# Reshaping a nanobody against a Flavobacteriaceae SRPBCC protein

The surface this nanobody covered on its target, an SRPBCC domain-containing protein from Flavobacteriaceae, spanned strands, loops and a helical stretch, with aromatic and methionine side chains among polar ones. The structures and every shift in binding came from computation, not experiment.

Target sequence: MKSNVIFDFKTDKKTNSILVKRSFNANLALVWDAWTKAEILDRWWAPEGYRSTTKSLNFVEGGMRHYRMQGPNNFEMWGITTYDKISYHKNYSGKEYSADEFAKVSTELPPSVYLIRFYKQKELTLIEHMTTYNSLNDLEQSLQYGFEEGMLGAFDRLDSFLDK

Starting nanobody: QVQLVETGGGLVQAGGSLRLSCATSGFLDDNLTVGWYRQAPGKERELVASILRGGRLKYADSVKGRFTISRDNAKNTISLEMNSLKPDDTAVYYCNIKLSGFVPLPNWGQGTQVTVSS

Numbering is sequential along each chain, without an antibody scheme. All changes were in the nanobody, and each candidate was built on and compared with the current lead.

## Leucine 52 to threonine, leucine 57 to threonine, lysine 98 to arginine

In CDR2, Leu52 rested on target Gln144 and Leu57 had no stable partner, while CDR3's Lys98 lay against target Tyr145. Predicted affinity improved greatly, making this candidate the current lead. Neither threonine held a contact, but Arg98 kept Tyr145 and hydrogen-bonded to target Gln141. Its longer reach may have helped, though no change was tested alone.

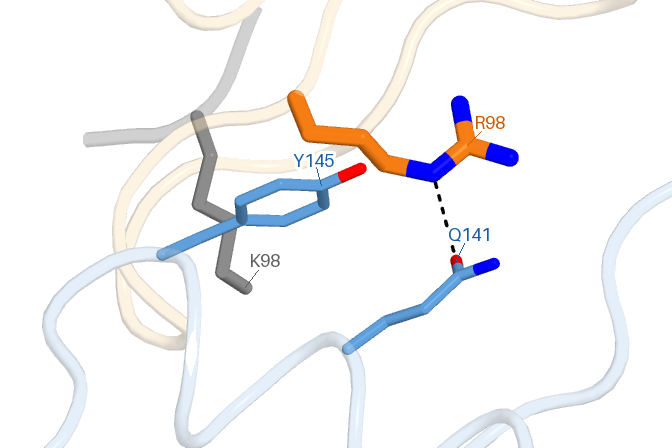
Lysine 98 to arginine beside target Gln141 and Tyr145, with the old side chain gray, the new orange and target residues blue. Dashes in these pictures mark polar contacts in a single prediction; the text counts only contacts that most of the models share.

## Phenylalanine 102 to tyrosine, valine 103 to serine, proline 104 to arginine

These CDR3 residues covered largely nonpolar target surface: Phe102 against Trp45, Met151 and Ala154, Val103 against Pro47, Met69 and Phe75, and Pro104 against Tyr67 and Met77. The computed outcome was a heavy loss. The binder shifted, Tyr102 left the helix, Ser103 made only glancing contact and Arg104 found no partner. Losing so much hydrophobic packing probably hurt.

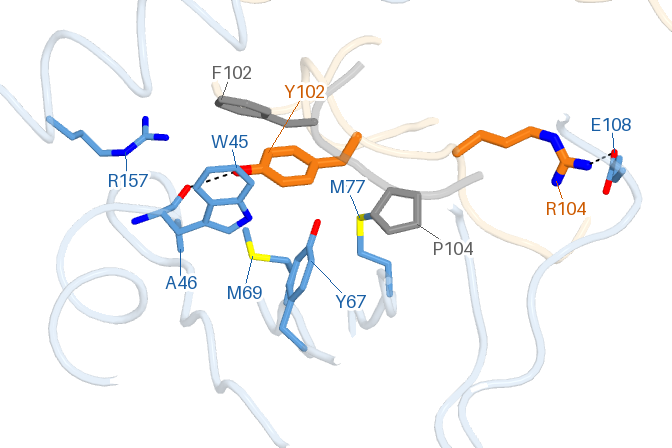
Phenylalanine 102 to tyrosine and proline 104 to arginine, with target Trp45, Tyr67 and Met69.

## Lysine 58 to leucine, valine 103 to serine

CDR2's Lys58 had no lasting contact, while Val103 sat on target Pro47, Met69 and Phe75. The pair made predicted binding much weaker. Leu58 reached target Gln144, but Ser103 only grazed Met77, suggesting that a small hydroxyl was a poor substitute for valine's methyl groups.

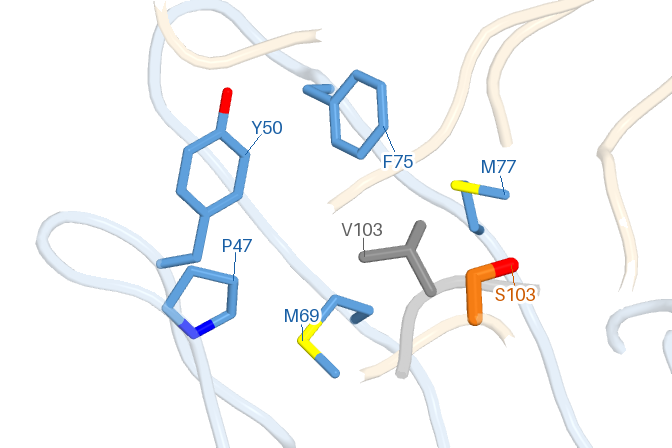
Valine 103 to serine among target Pro47, Met69, Phe75 and Met77.

## Glycine 26 to arginine, leucine 105 to proline

CDR1's Gly26 brushed target Asn73, and CDR3's Leu105 made a backbone hydrogen bond to target Ser98. Modelled engagement was reduced. Pro105 kept that bond and Arg26 formed a salt bridge with target Glu76, but binder Val2 lost its backbone bond to Glu76, possibly offsetting the new bridge.

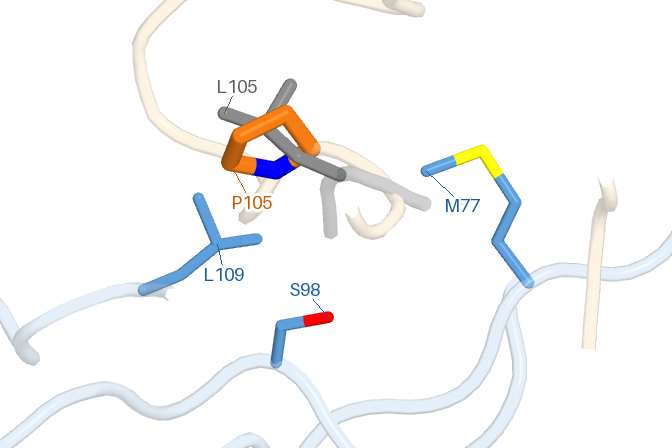
Leucine 105 to proline near target Met77, Ser98 and Leu109.

## Threonine 33 to alanine, phenylalanine 102 to tyrosine, proline 104 to arginine

CDR1's Thr33 touched target Tyr145, Phe102 filled the Trp45 pocket, and Pro104 lay on the strands. These changes seemed to hurt predicted binding badly. Ala33 kept its contact and Arg104 paired with target Asp138, but Tyr102 lost Ala46, Pro47 and Ala154. Binder Arg53 also lost its salt bridge to target Glu149, so the cost may have been distributed.

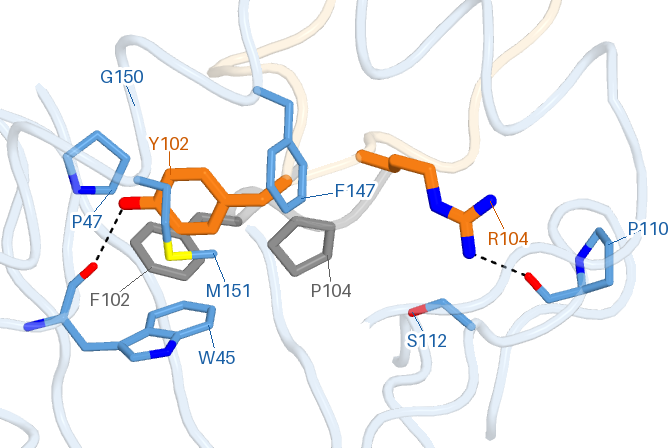
Phenylalanine 102 to tyrosine and proline 104 to arginine, with target Trp45, Pro110 and Met151.

## Arginine 53 to lysine, leucine 99 to arginine, leucine 105 to methionine

CDR2's Arg53 paired with target Glu149, CDR3's Leu99 leaned on target Tyr50, and Leu105 bonded to target Ser98. The prediction marked this set as strongly affinity-reducing. No reliable bound arrangement emerged, so the cost of putting charge at hydrophobic position 99 is only a guess.

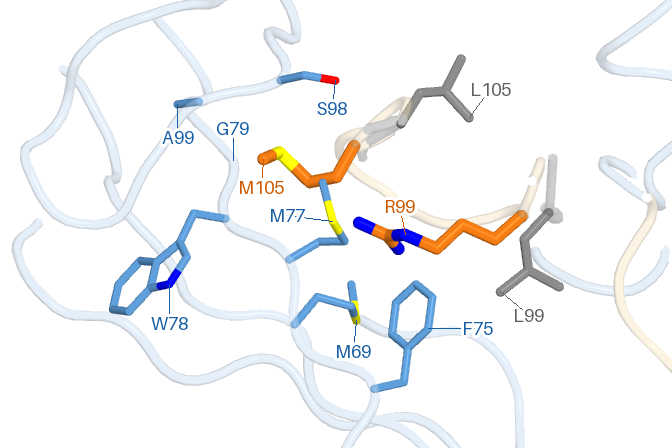
Leucine 99 to arginine and leucine 105 to methionine, overlaid on the earlier pose near target Met69, Phe75 and Met77.

## Isoleucine 97 to lysine, serine 100 to proline, phenylalanine 102 to valine

In CDR3, Ile97 touched target Phe75, Ser100 shared a backbone bond with target Tyr145, and Phe102 occupied its pocket. Predicted affinity declined sharply, and the binder could not be placed with confidence. Added charge, proline's missing backbone NH or valine's smaller bulk could each have contributed.

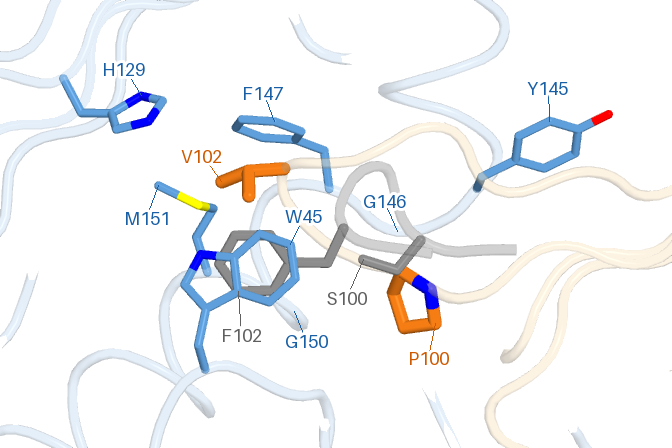
Phenylalanine 102 to valine and serine 100 to proline, with target Trp45, Tyr145 and Met151.

## Proline 104 to arginine, proline 106 to alanine

Pro104 lay across the target's strands, including Tyr67 and Met77, and CDR3's Pro106 also touched Met77. The computed result was a gain, and this became the current lead. Arg104 formed a salt bridge with target Asp138, bonded to the Pro110 backbone and packed against Glu96, Leu109 and Tyr133. Both new residues bonded through their backbones to target Ser98. Removing the prolines plausibly freed the loop and its NH groups to make these bonds.

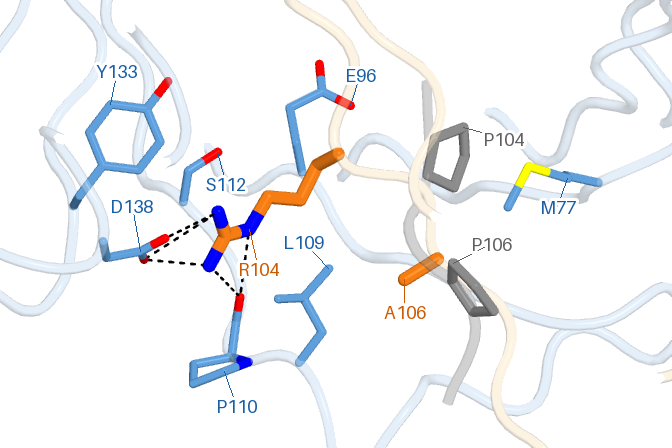
Proline 104 to arginine and proline 106 to alanine, with target Met77, Pro110, Tyr133 and Asp138.

## Aspartate 29 to isoleucine, arginine 98 to asparagine, glycine 101 to leucine

CDR1's Asp29 hydrogen-bonded to target Tyr50, Arg98 lay against target Leu109 and Tyr145, and CDR3's Gly101 paired backbones with Tyr145. The changes made predicted binding far weaker. With no trustworthy complex, contacts could not explain why.

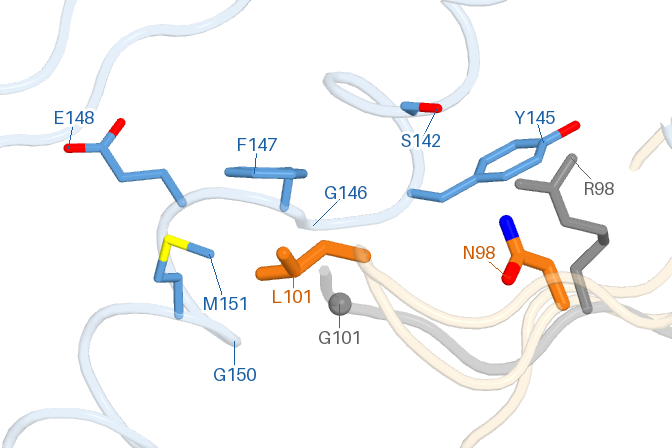
Glycine 101 to leucine and arginine 98 to asparagine, overlaid on the earlier pose near target Tyr145, Gly146 and Phe147.

## Threonine 52 to glutamine, glycine 101 to methionine, valine 103 to serine

Thr52 now touched target Gln144 and Tyr145, Gly101 bonded to Tyr145, and Val103 met target Trp45 and Pro47. Modelled engagement was greatly reduced. Gln52 kept only Gln144 and Ser103 only Trp45. Met101 lost the backbone bond and entered Phe102's pocket, where it probably competed for space.

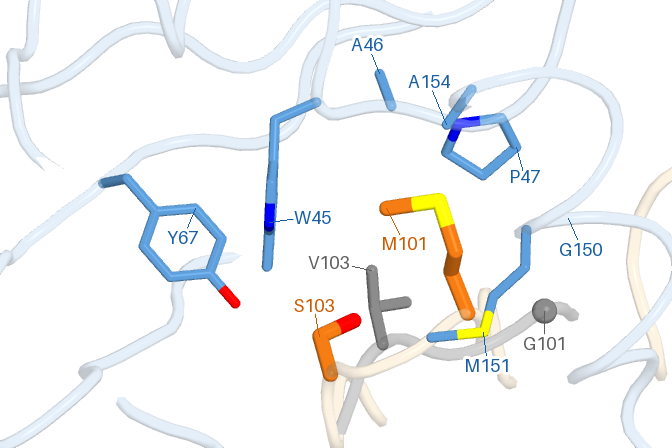
Glycine 101 to methionine and valine 103 to serine, with target Trp45, Pro47 and Met151.

## Glycine 101 to leucine, phenylalanine 102 to tyrosine

Gly101 held the target's Tyr145 backbone while Phe102 sat between Trp45 and the helix. These changes appeared to hurt predicted binding severely. Leu101 gave up that bond and took the pocket, and Tyr102 moved toward target Tyr67 and Met69. Again, bulk at 101 seemed to disturb the loop's seating.

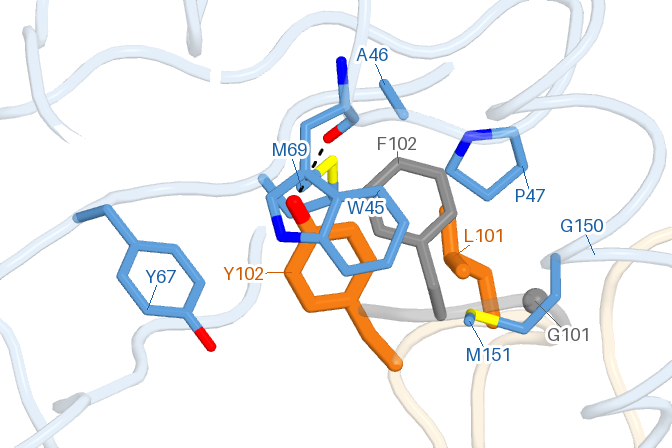
Phenylalanine 102 to tyrosine and glycine 101 to leucine, with the old binder overlaid on the new pose beside target Trp45, Tyr67 and Met151.

## Threonine 33 to leucine, threonine 52 to asparagine, phenylalanine 102 to glutamine

Both threonines touched target Tyr145, Thr52 also met Gln144, and Phe102 filled the pocket. This candidate was predicted to be affinity-reducing. Leu33 kept its contact, but Asn52 merely skimmed Gln144. Gln102 bonded to the target's Trp45 backbone while losing Ala46, Pro47 and Ala154, probably a poor trade for aromatic packing.

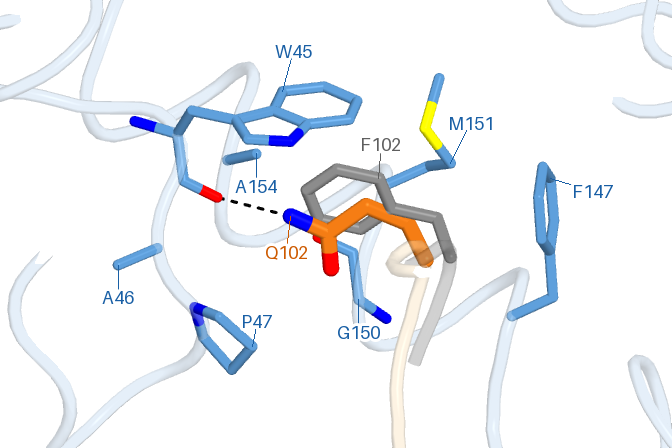
Phenylalanine 102 to glutamine among target Trp45, Phe147, Met151 and Ala154.

## Leucine 32 to isoleucine, arginine 104 to histidine, asparagine 107 to tyrosine

CDR1's Leu32 touched target Phe75, Arg104 paired with target Asp138, and CDR3's Asn107 rested on target Met77. Predicted affinity held about steady, and the current lead stayed. Ile32 kept Phe75. His104 lacked the salt bridge but hydrogen-bonded to target Tyr67, and Tyr107 bonded to the backbones of target Trp78 and Ala99. These bonds may have offset the lost bridge and Phe102's reduced helix contact.

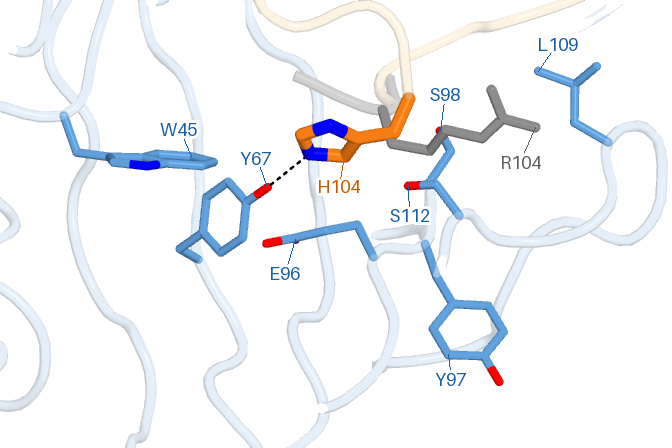
Arginine 104 to histidine beside target Trp45, Tyr67 and Glu96.

## Asparagine 31 to glycine, arginine 104 to asparagine

CDR1's Asn31 lay on target Tyr50, and Arg104 reached target Asp138. The computed outcome was a loss. Gly31 made no stable contact, binder Asp29 also released Tyr50, and Asn104 kept only target Leu109. Shortening both side chains likely loosened two separate holds.

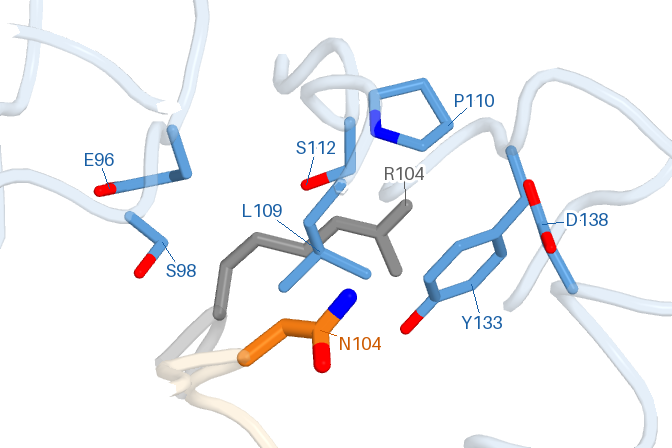
Arginine 104 to asparagine near target Leu109, Tyr133 and Asp138.

## Threonine 33 to alanine, arginine 104 to proline, alanine 106 to glycine

Thr33 touched target Tyr145, while Arg104 and Ala106 both bonded to target Ser98. The changes made predicted binding weaker. Ala33 kept its contact, but Pro104 touched only target Glu96 and Gly106 made just faint contacts. Both Ser98 bonds vanished, consistent with their helping to secure the loop.

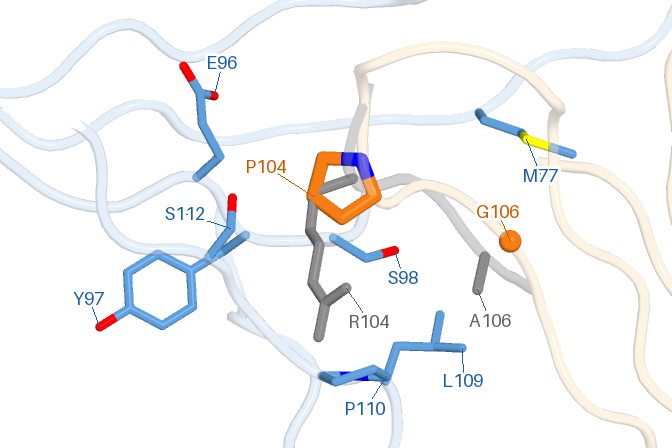
Arginine 104 to proline and alanine 106 to glycine, with target Glu96, Ser98 and Leu109.

## Serine 50 to threonine, arginine 104 to isoleucine

CDR2's Ser50 grazed target Tyr145, and Arg104 combined packing with polar bonds around target Asp138. Modelled engagement fell. Thr50 found no partner, and Ile104 kept target Leu109 and Tyr133 without those bonds, suggesting that packing alone was insufficient there.

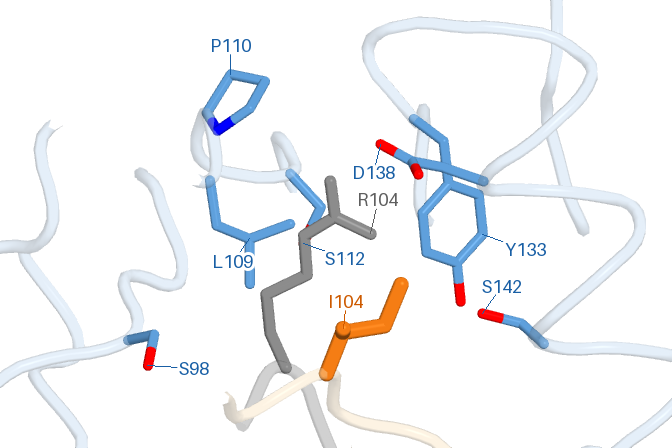
Arginine 104 to isoleucine beside target Leu109, Tyr133 and Asp138.

## Aspartate 29 to glutamate, arginine 104 to aspartate

Asp29 bonded to target Tyr50, and Arg104 paired with target Asp138. The changes seemed to hurt predicted binding. Glu29 preserved its bond, whereas Asp104 kept only target Leu109. A short acid probably suited this site poorly, with target Glu96 and Asp138 nearby.

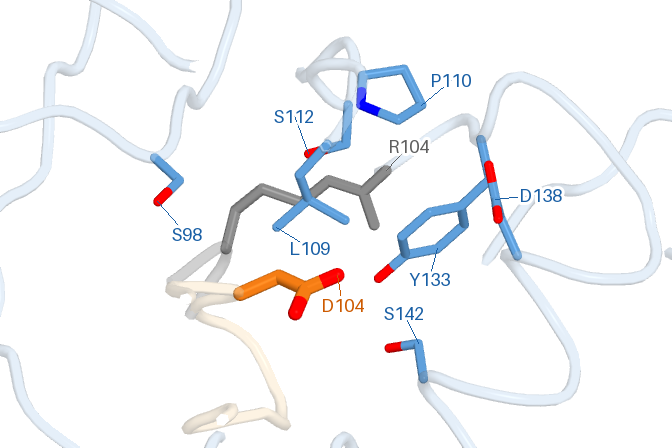
Arginine 104 to aspartate near target Leu109, Pro110 and Asp138.

## Arginine 53 to serine, phenylalanine 102 to tyrosine, arginine 104 to glycine

The arginines paired with target Glu149 and Asp138, respectively, and Phe102 filled its pocket. The prediction classed this set as affinity-reducing. Both salt bridges disappeared, and Tyr102 lost target Phe147 and Met151. New hydrogen bonds from binder Tyr37 to target Gln141 and binder Ser50 to target Gln144 apparently fell short of compensating.

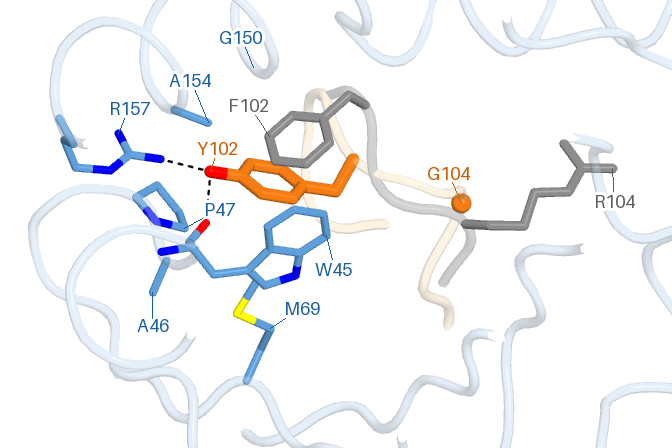
Phenylalanine 102 to tyrosine and arginine 104 to glycine, with target Trp45, Gly150 and Ala154.

## The final design and what this target wants

The best design carried Thr52, Thr57, Arg98, Arg104 and Ala106. It had a confidently modelled interface and was predicted to bind far better than the start.

Final nanobody: QVQLVETGGGLVQAGGSLRLSCATSGFLDDNLTVGWYRQAPGKERELVASITRGGRTKYADSVKGRFTISRDNAKNTISLEMNSLKPDDTAVYYCNIRLSGFVRLANWGQGTQVTVSS

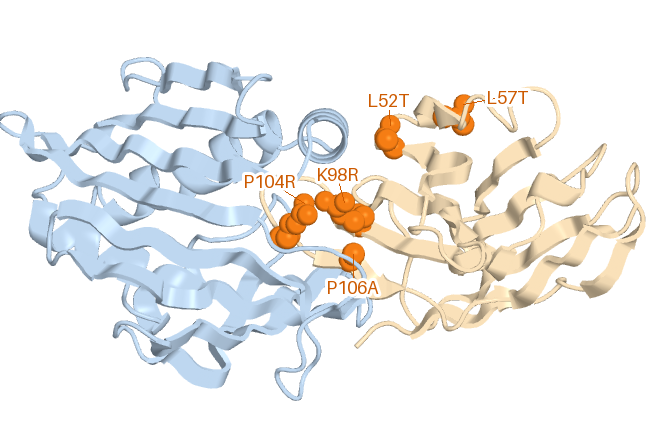
The final complex, with the target pale blue, the binder pale orange and side chains differing from the start as orange spheres.

The predictions favored an interface carried by CDR3, with phenylalanine at 102 against target Trp45, Phe147 and Met151, glycine at 101, and hydrophobic side chains at 97, 99, 103 and 105. They favored arginine at 104, reaching target Asp138, together with alanine at 106, both bonding to target Ser98. Histidine at 104 was tolerated alongside Ile32 and Tyr107. Around this core, the favored design placed Arg98, Thr33 and Thr52 on target Tyr145, Arg53 on target Glu149, and Asp29 and Asn31 on target Tyr50.

The predictions argued against bulk at 101, any tested replacement of Phe102, serine at 103, and small, acidic or purely hydrophobic residues at 104. Because changes always came in groups, these preferences remain inferences from recurring patterns.